Designing a minibinder for a DUF190 domain-containing protein

A lysine stands out in this site on the DUF190 domain-containing protein: the starting 70-residue minibinder pairs with its backbone, leans on its side chain and meets its charge with an aspartate.

Target sequence: MSTTNHDAESADATEPLLTTRSKKVRFYIPIEKDGAKEIVETVITRLARHFGGATRLPAKGAYVMNDGELVLEEVAVVDCFGVDGGLDELSQIACEIKAGLDEESVAFEITDVATAFA

Starting binder: MSRLRLVVRDDDDPEEVELVAEIVELIQERGIGLRPVYAGDELVAIATFTVLGRLWVVIFPVDQVPFRPQ

Co-folded model of the target and the binder:
């Protein structure tokens, strides 16, 4: 039995000076393997369908090896805002990237951001 | 984690790469600007920054940095 009735909280102060606070995801997708660009397009489409939009940024990746060597690779950075409560969908997307690129792991991060509408 | 082993390639700007390497050494020495990220079961540290108009994403093994979350 794990329920407690004393943990209910109220967020009565709800008038921020910014428009909204939300969560943003950032995927780091290596793109040098064959088929990677199609996978990036699929990820963007899936994020746009589920969360309403996605942005791709070109980037360079660098991996620091244990011997100090800097190993370079091309990376696509894919951002999506408004992913609050979407962890299951994001995890499925990560699994698809991993499977499609035959990678051992896929890095993504979720951060809090202030969002302004114009 | 990527398993790619890359050296500076013919299409890389060696001035840009040298500048990035200096930034990486500073981050590695000071531990500032690093974020812990799980890539599958592995914990890595990630830094992102812009050099000469290009976004760089750098991944560090966590045991190679003086990781300070605060």
């Amino acid at each position: 039995m794990s329920t407690t009735n004393h943990d209910a909280e109220s967020a009565d102060a709800t008038e921020p000076l910014l428009t909204t606070r939300s969560k943003k995801v950032r995927f780091y997708i290596p793109i040098e393997k064959d088929g990677a660009k199609e996978i990036v397009e699929t990820v963007i489409t899936r994020l746009a369908r589920h969360f309403g939009g996605a942005t791709r940024l070109p980037a360079k990746g660098a991996y620091v090896m244990n011997d100090g060597e800097l190993v370079l690779e091309e990376v696509a950075v894919v951002d999506c805002f408004g992913v609050d409560g979407g962890l299951d969908e994001l995890s499925q997307i990560a699994c698809e990237i991993k499977a499609g690129l035959d990678e051992e792991s896929v890095a993504f991060e979720i951060t809090d951001v202030a969002t302004a509408f114009a | 984690m990527s398993r790619l082993r890359l050296v500076v390639r013919d299409d890389d700007d060696p001035e840009e790469v040298e500048l990035v390497a200096e930034i990486v050494e500073l981050i590695q020495e000071r531990g500032i600007g690093l974020r812990p990220v799980y890539a599958g079961d592995e914990l890595v540290a990630i830094a992102t920054f812009t050099v000469l108009g290009r976004l760089w994403v750098v991944i560090f093994p966590v045991d190679q940095v003086p990781f300070r979350p605060q």

All structures here, and all verdicts on whether an edit strengthens, weakens or preserves binding, are computed rather than measured. Every edit is to the binder, and each mutant is built from and compared with the incumbent, the best design so far.

Mutant 1. Does W56Y raise predicted binding? Result: It doesn't; binding is flat. On binder strand 3, tryptophan touches target K60, A62 and L72, whereas the smaller tyrosine keeps only K60. The wider ring appears dispensable here, but the start remains the incumbent.

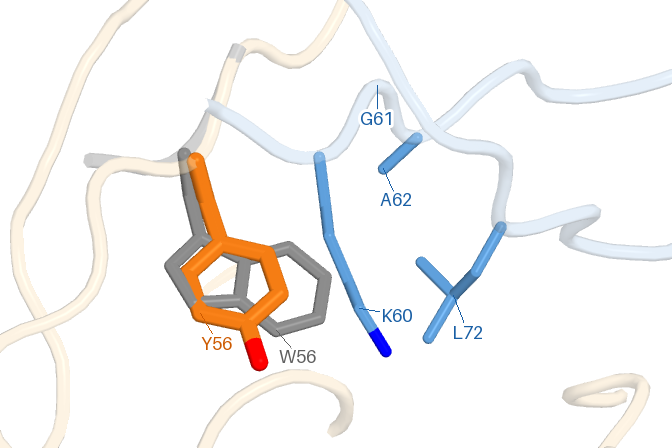
W56Y beside target K60, G61, A62 and L72, with the old side chain gray, the new one orange and target residues blue. Here and below, any dashes link polar atoms that lie close in one sampled model; a bond that most other predictions lack is treated as absent in the text.

Mutant 2. Is V57A favourable or unfavourable for binding? Result: Neither; it is modelled as neutral and is not kept. Alanine retains valine's contact with target Y28 and its backbone hydrogen bonds to K60 and A62, suggesting that this strand 3 position works largely through its main chain.

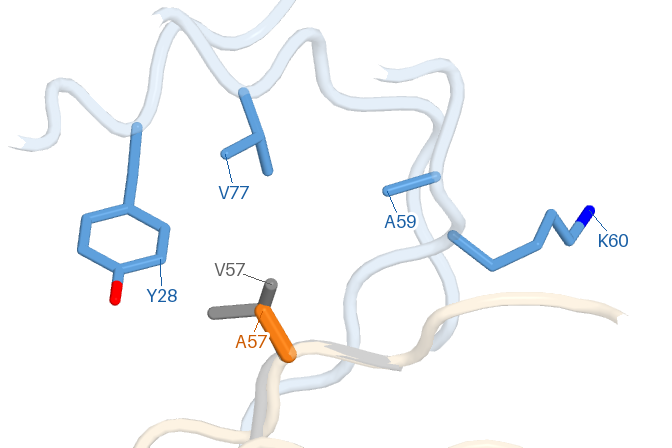
V57A with target Y28, A59, K60 and V77.

Mutant 3. What is the net effect of giving the incumbent S2E and A39S? Result: No net effect on predicted binding, so both are dropped. Binder loop position 2 has no lasting target contact either way. On strand 1, serine keeps alanine's contacts with target S105 and A107 and adds a hydrogen bond to the V106 backbone, which may merely replace one to water.

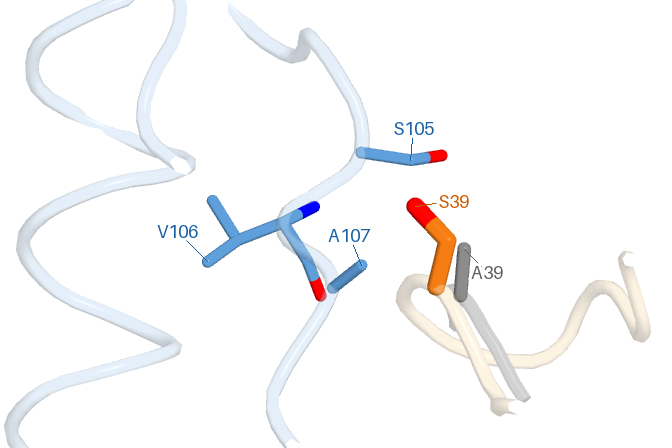
A39S with target S105, V106 and A107.

Mutant 4. Does V58A raise predicted binding? Result: It does, by a large margin, and this mutant becomes the incumbent. Valine on strand 3 rests against target A62, which alanine only grazes. Meanwhile binder L4 gains contact with target V64, and binder W56 with target G61. Removing a branched side chain plausibly lets the surrounding surfaces settle closer together.

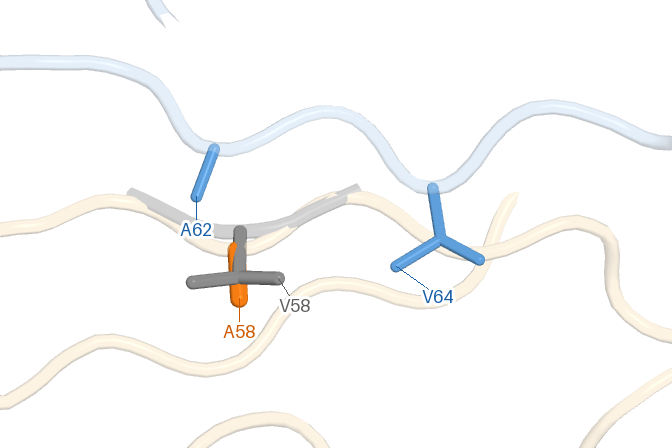
V58A with target A62 and V64.

Mutant 5. Is L55Y favourable or unfavourable for binding? Result: Unfavourable, by prediction, so leucine stays. Tyrosine preserves this strand 3 position's contacts with target L57, A59 and K60 and adds a hydrogen bond to R26, but binder R9 loses its bond to the target L72 backbone. The larger ring may shift the fit at a cost the new bond cannot repay.

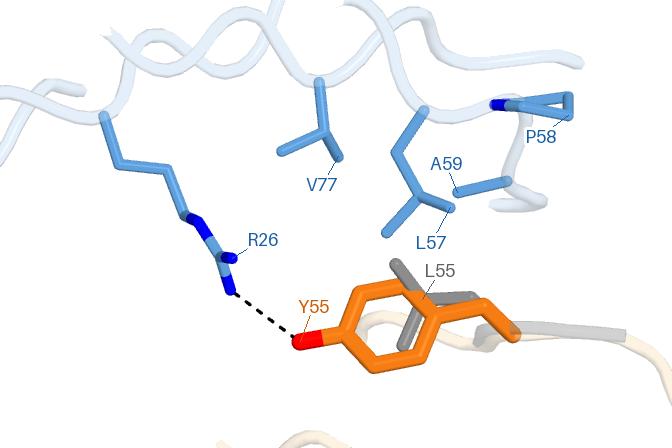
L55Y with target R26, L57, P58, A59 and V77.

Mutant 6. What is the net effect of V37G? Result: A net gain in predicted binding, and the edit is carried forward. Valine on strand 1 lies against target E109, while glycine scarcely reaches it or F108. Binder Y38, I46 and T48 gain contact with target F108, E109 and Y28 respectively. This repacking seems to outweigh the losses, which include the hydrogen bond from binder R35 to target Y28.

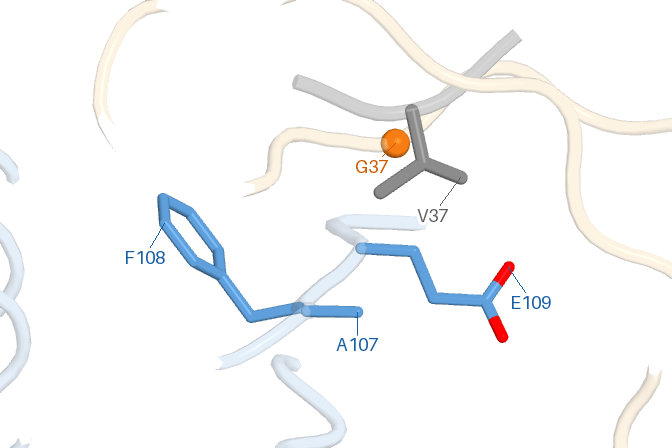
V37G with target A107, F108 and E109.

Mutant 7. Do A21R and Q28R together raise predicted binding? Result: They do, and both helix 1 edits join the incumbent. Arginine 21 lies against target L70, which alanine hardly reaches; its long hydrocarbon stem can suit a leucine. Position 28 goes from brushing target V64 to no stable contact. The L70 contact is a plausible cause, but neither edit is tested alone.

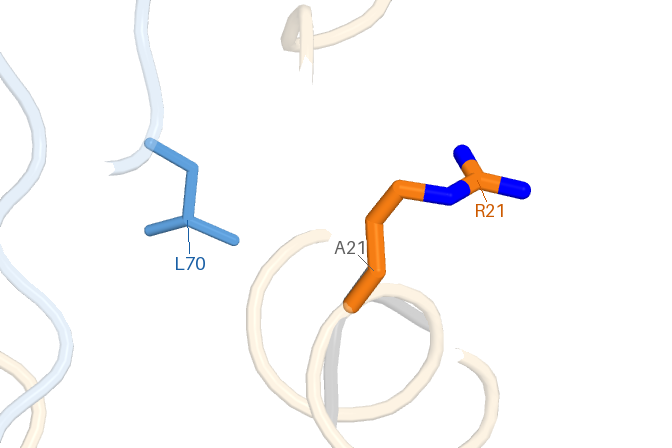
A21R with target L70.

Mutant 8. Is the pair L4A and R5F favourable or unfavourable for binding? Result: Strongly unfavourable in the prediction, and the incumbent stands. In the binder's N-terminal loop, alanine gives up leucine's packing against target V64 and G68. Phenylalanine touches target E69 and keeps the backbone bond to L70, but loses those that position 5 makes to D67 and G68. The loop probably loosens, though the blame cannot be divided between the edits.

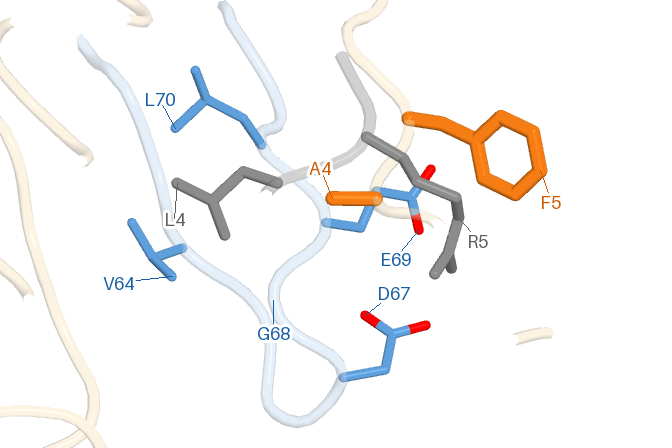
L4A and R5F with target V64, D67, G68, E69 and L70.

Mutant 9. What is the net effect of G40V with Q64I? Result: No net effect on computed binding; neither loop edit is kept. Glycine 40 only skims target V106, while valine reaches A94 and C95. Isoleucine trades glutamine's hydrogen bond to the target M65 backbone for contact with V64. The gains and losses may cancel.

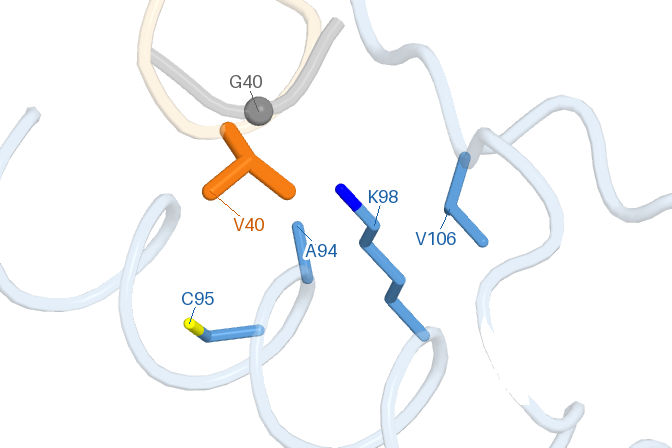
G40V with target A94, C95, K98 and V106.

Mutant 10. Do Y38F and Q64D raise predicted binding? Result: They don't; it stays level, and the incumbent holds. On strand 1, phenylalanine retains tyrosine's packing and backbone pairing with target F108, so the hydroxyl looks unnecessary. Aspartate loses the loop's hydrogen bond to target M65 and only brushes V64.

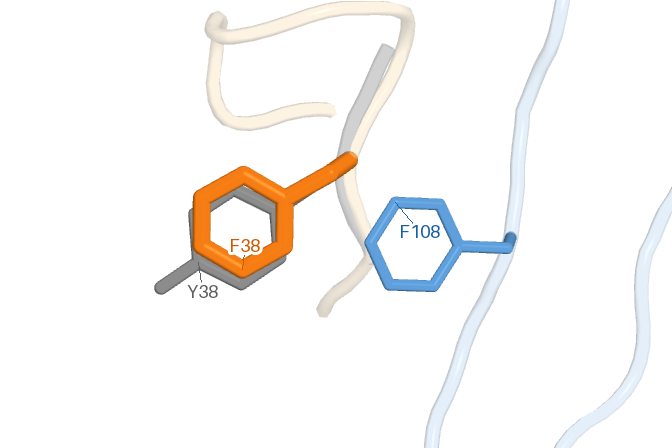
Y38F with target F108.

Mutant 11. Is V20L favourable or unfavourable for binding? Result: Neither; it looks neutral in the model, and valine stays. The longer leucine reaches from helix 1 to target A62, which valine only grazes, but binder R21 loses target L70. One nonpolar contact apparently replaces another.

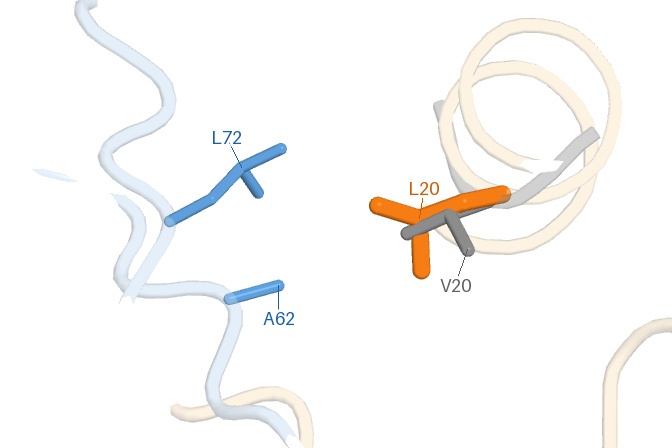
V20L with target A62 and L72.

Mutant 12. What is the net effect of D12I with R35M? Result: A net loss in predicted binding, so both are discarded. Binder loop residue D12 forms a salt bridge with target K60, as strand 1 residue R35 does with target E109. Their uncharged replacements offer only a faint touch on L72 and packing against T111, and binder R9 also loses target E32 and L72. Lost charge pairing is the likely cost, though neither edit is isolated.

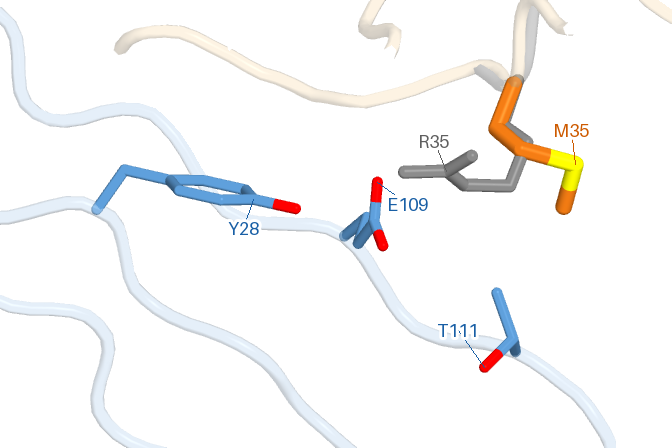
R35M with target Y28, E109 and T111.

Mutant 13. Does Y38M raise predicted binding? Result: It doesn't; binding is unchanged, and tyrosine stays. Methionine keeps both the backbone pairing and the side-chain contact with target F108, suggesting that an aromatic ring is optional here.

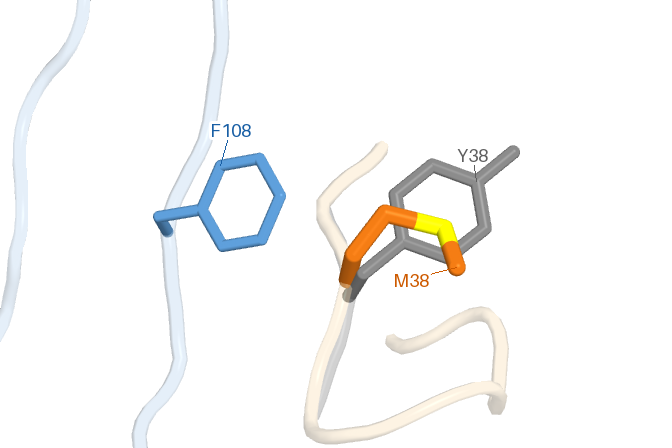
Y38M with target F108.

Mutant 14. Is L19R favourable or unfavourable for binding? Result: Neither; it is predicted to be neutral and is set aside. This helix 1 position makes no persistent target contact as leucine or arginine. Elsewhere, binder R5 swaps its hydrogen bond to target D67 for a salt bridge with E69.

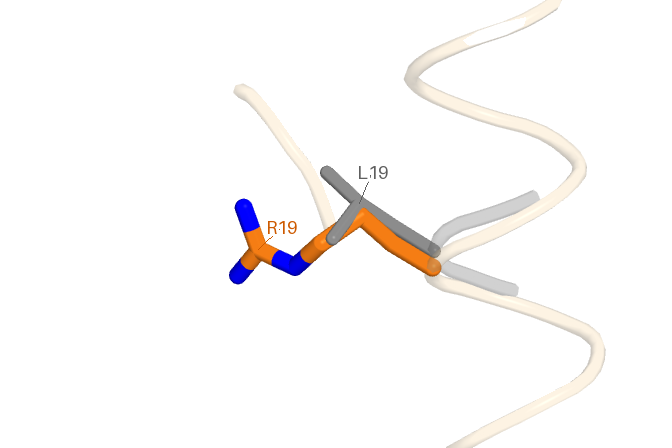
L19R, with no target residue near enough to be drawn.

Mutant 15. What is the net effect of V7N? Result: No net effect on modelled binding, so valine remains. In the N-terminal loop, valine touches target E69 and pairs with the L70 backbone, whereas asparagine instead hydrogen-bonds to E69. An amide suits a glutamate neighbour, which may offset the lost contacts.

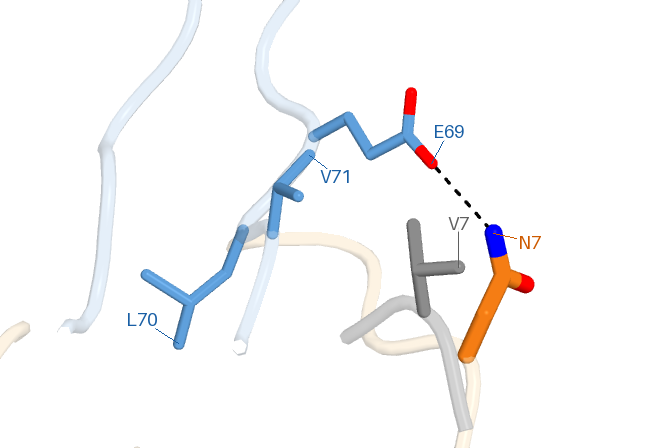
V7N with target E69, L70 and V71.

Mutant 16. Does Y38R raise predicted binding? Result: It doesn't; binding is flat, and the incumbent is unchanged. Arginine, like tyrosine, phenylalanine and methionine, lies against target F108 and pairs with its backbone. A sizeable side chain seems sufficient, even a charged one.

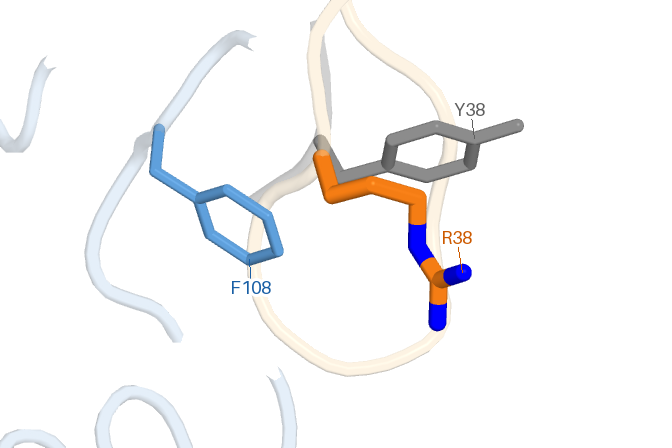
Y38R with target F108.

Mutant 17. Is A58V favourable or unfavourable for binding? Result: Unfavourable, with a large predicted loss, so alanine stays. The restored valine only skims target A62 and L70. Some contacts appear elsewhere, but binder R5 loses its bond to target D67, and binder R9 and R21 lose their packing against target L72 and L70. As in mutant 4, extra bulk here seems to disturb the wider fit.

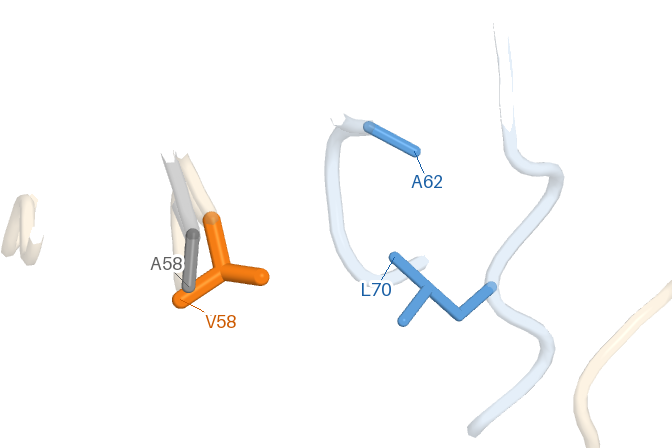
A58V with target A62 and L70.

The best design overall is mutant 7, which carries A21R, Q28R, V37G and A58 in place of V58. It ranks far above the start in predicted binding, and its interface is modelled with confidence.

Final binder: MSRLRLVVRDDDDPEEVELVREIVELIRERGIGLRPGYAGDELVAIATFTVLGRLWVAIFPVDQVPFRPQ

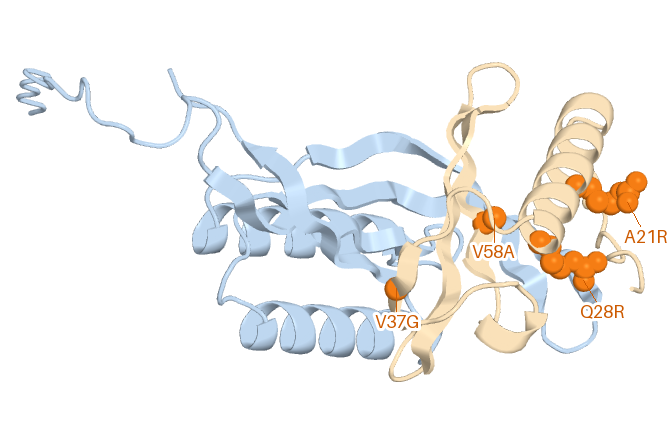
The final complex, with the target pale blue, the binder pale orange and side chains that differ from the start as orange spheres.

The predictions favour a binder built on backbone pairing: positions 55, 57 and 59 along target K60, A62 and V64, the N-terminal loop along target G68 and L70, and position 38 against target F108. They prefer alanine to valine at binder position 58 and glycine to valine at 37, and they reward arginines at 21 and 28 as a pair, with R21 against target L70. Position 38 accepts varied large side chains, while 56 tolerates tyrosine and 57 alanine.

They also favour keeping binder L4 and R5, and matching target E32, K60 and E109 with the opposite charges of binder R9, D12 and R35. The changes to avoid are valine at 58, tyrosine at 55, L4A combined with R5F, and nonpolar replacements for D12 and R35 together.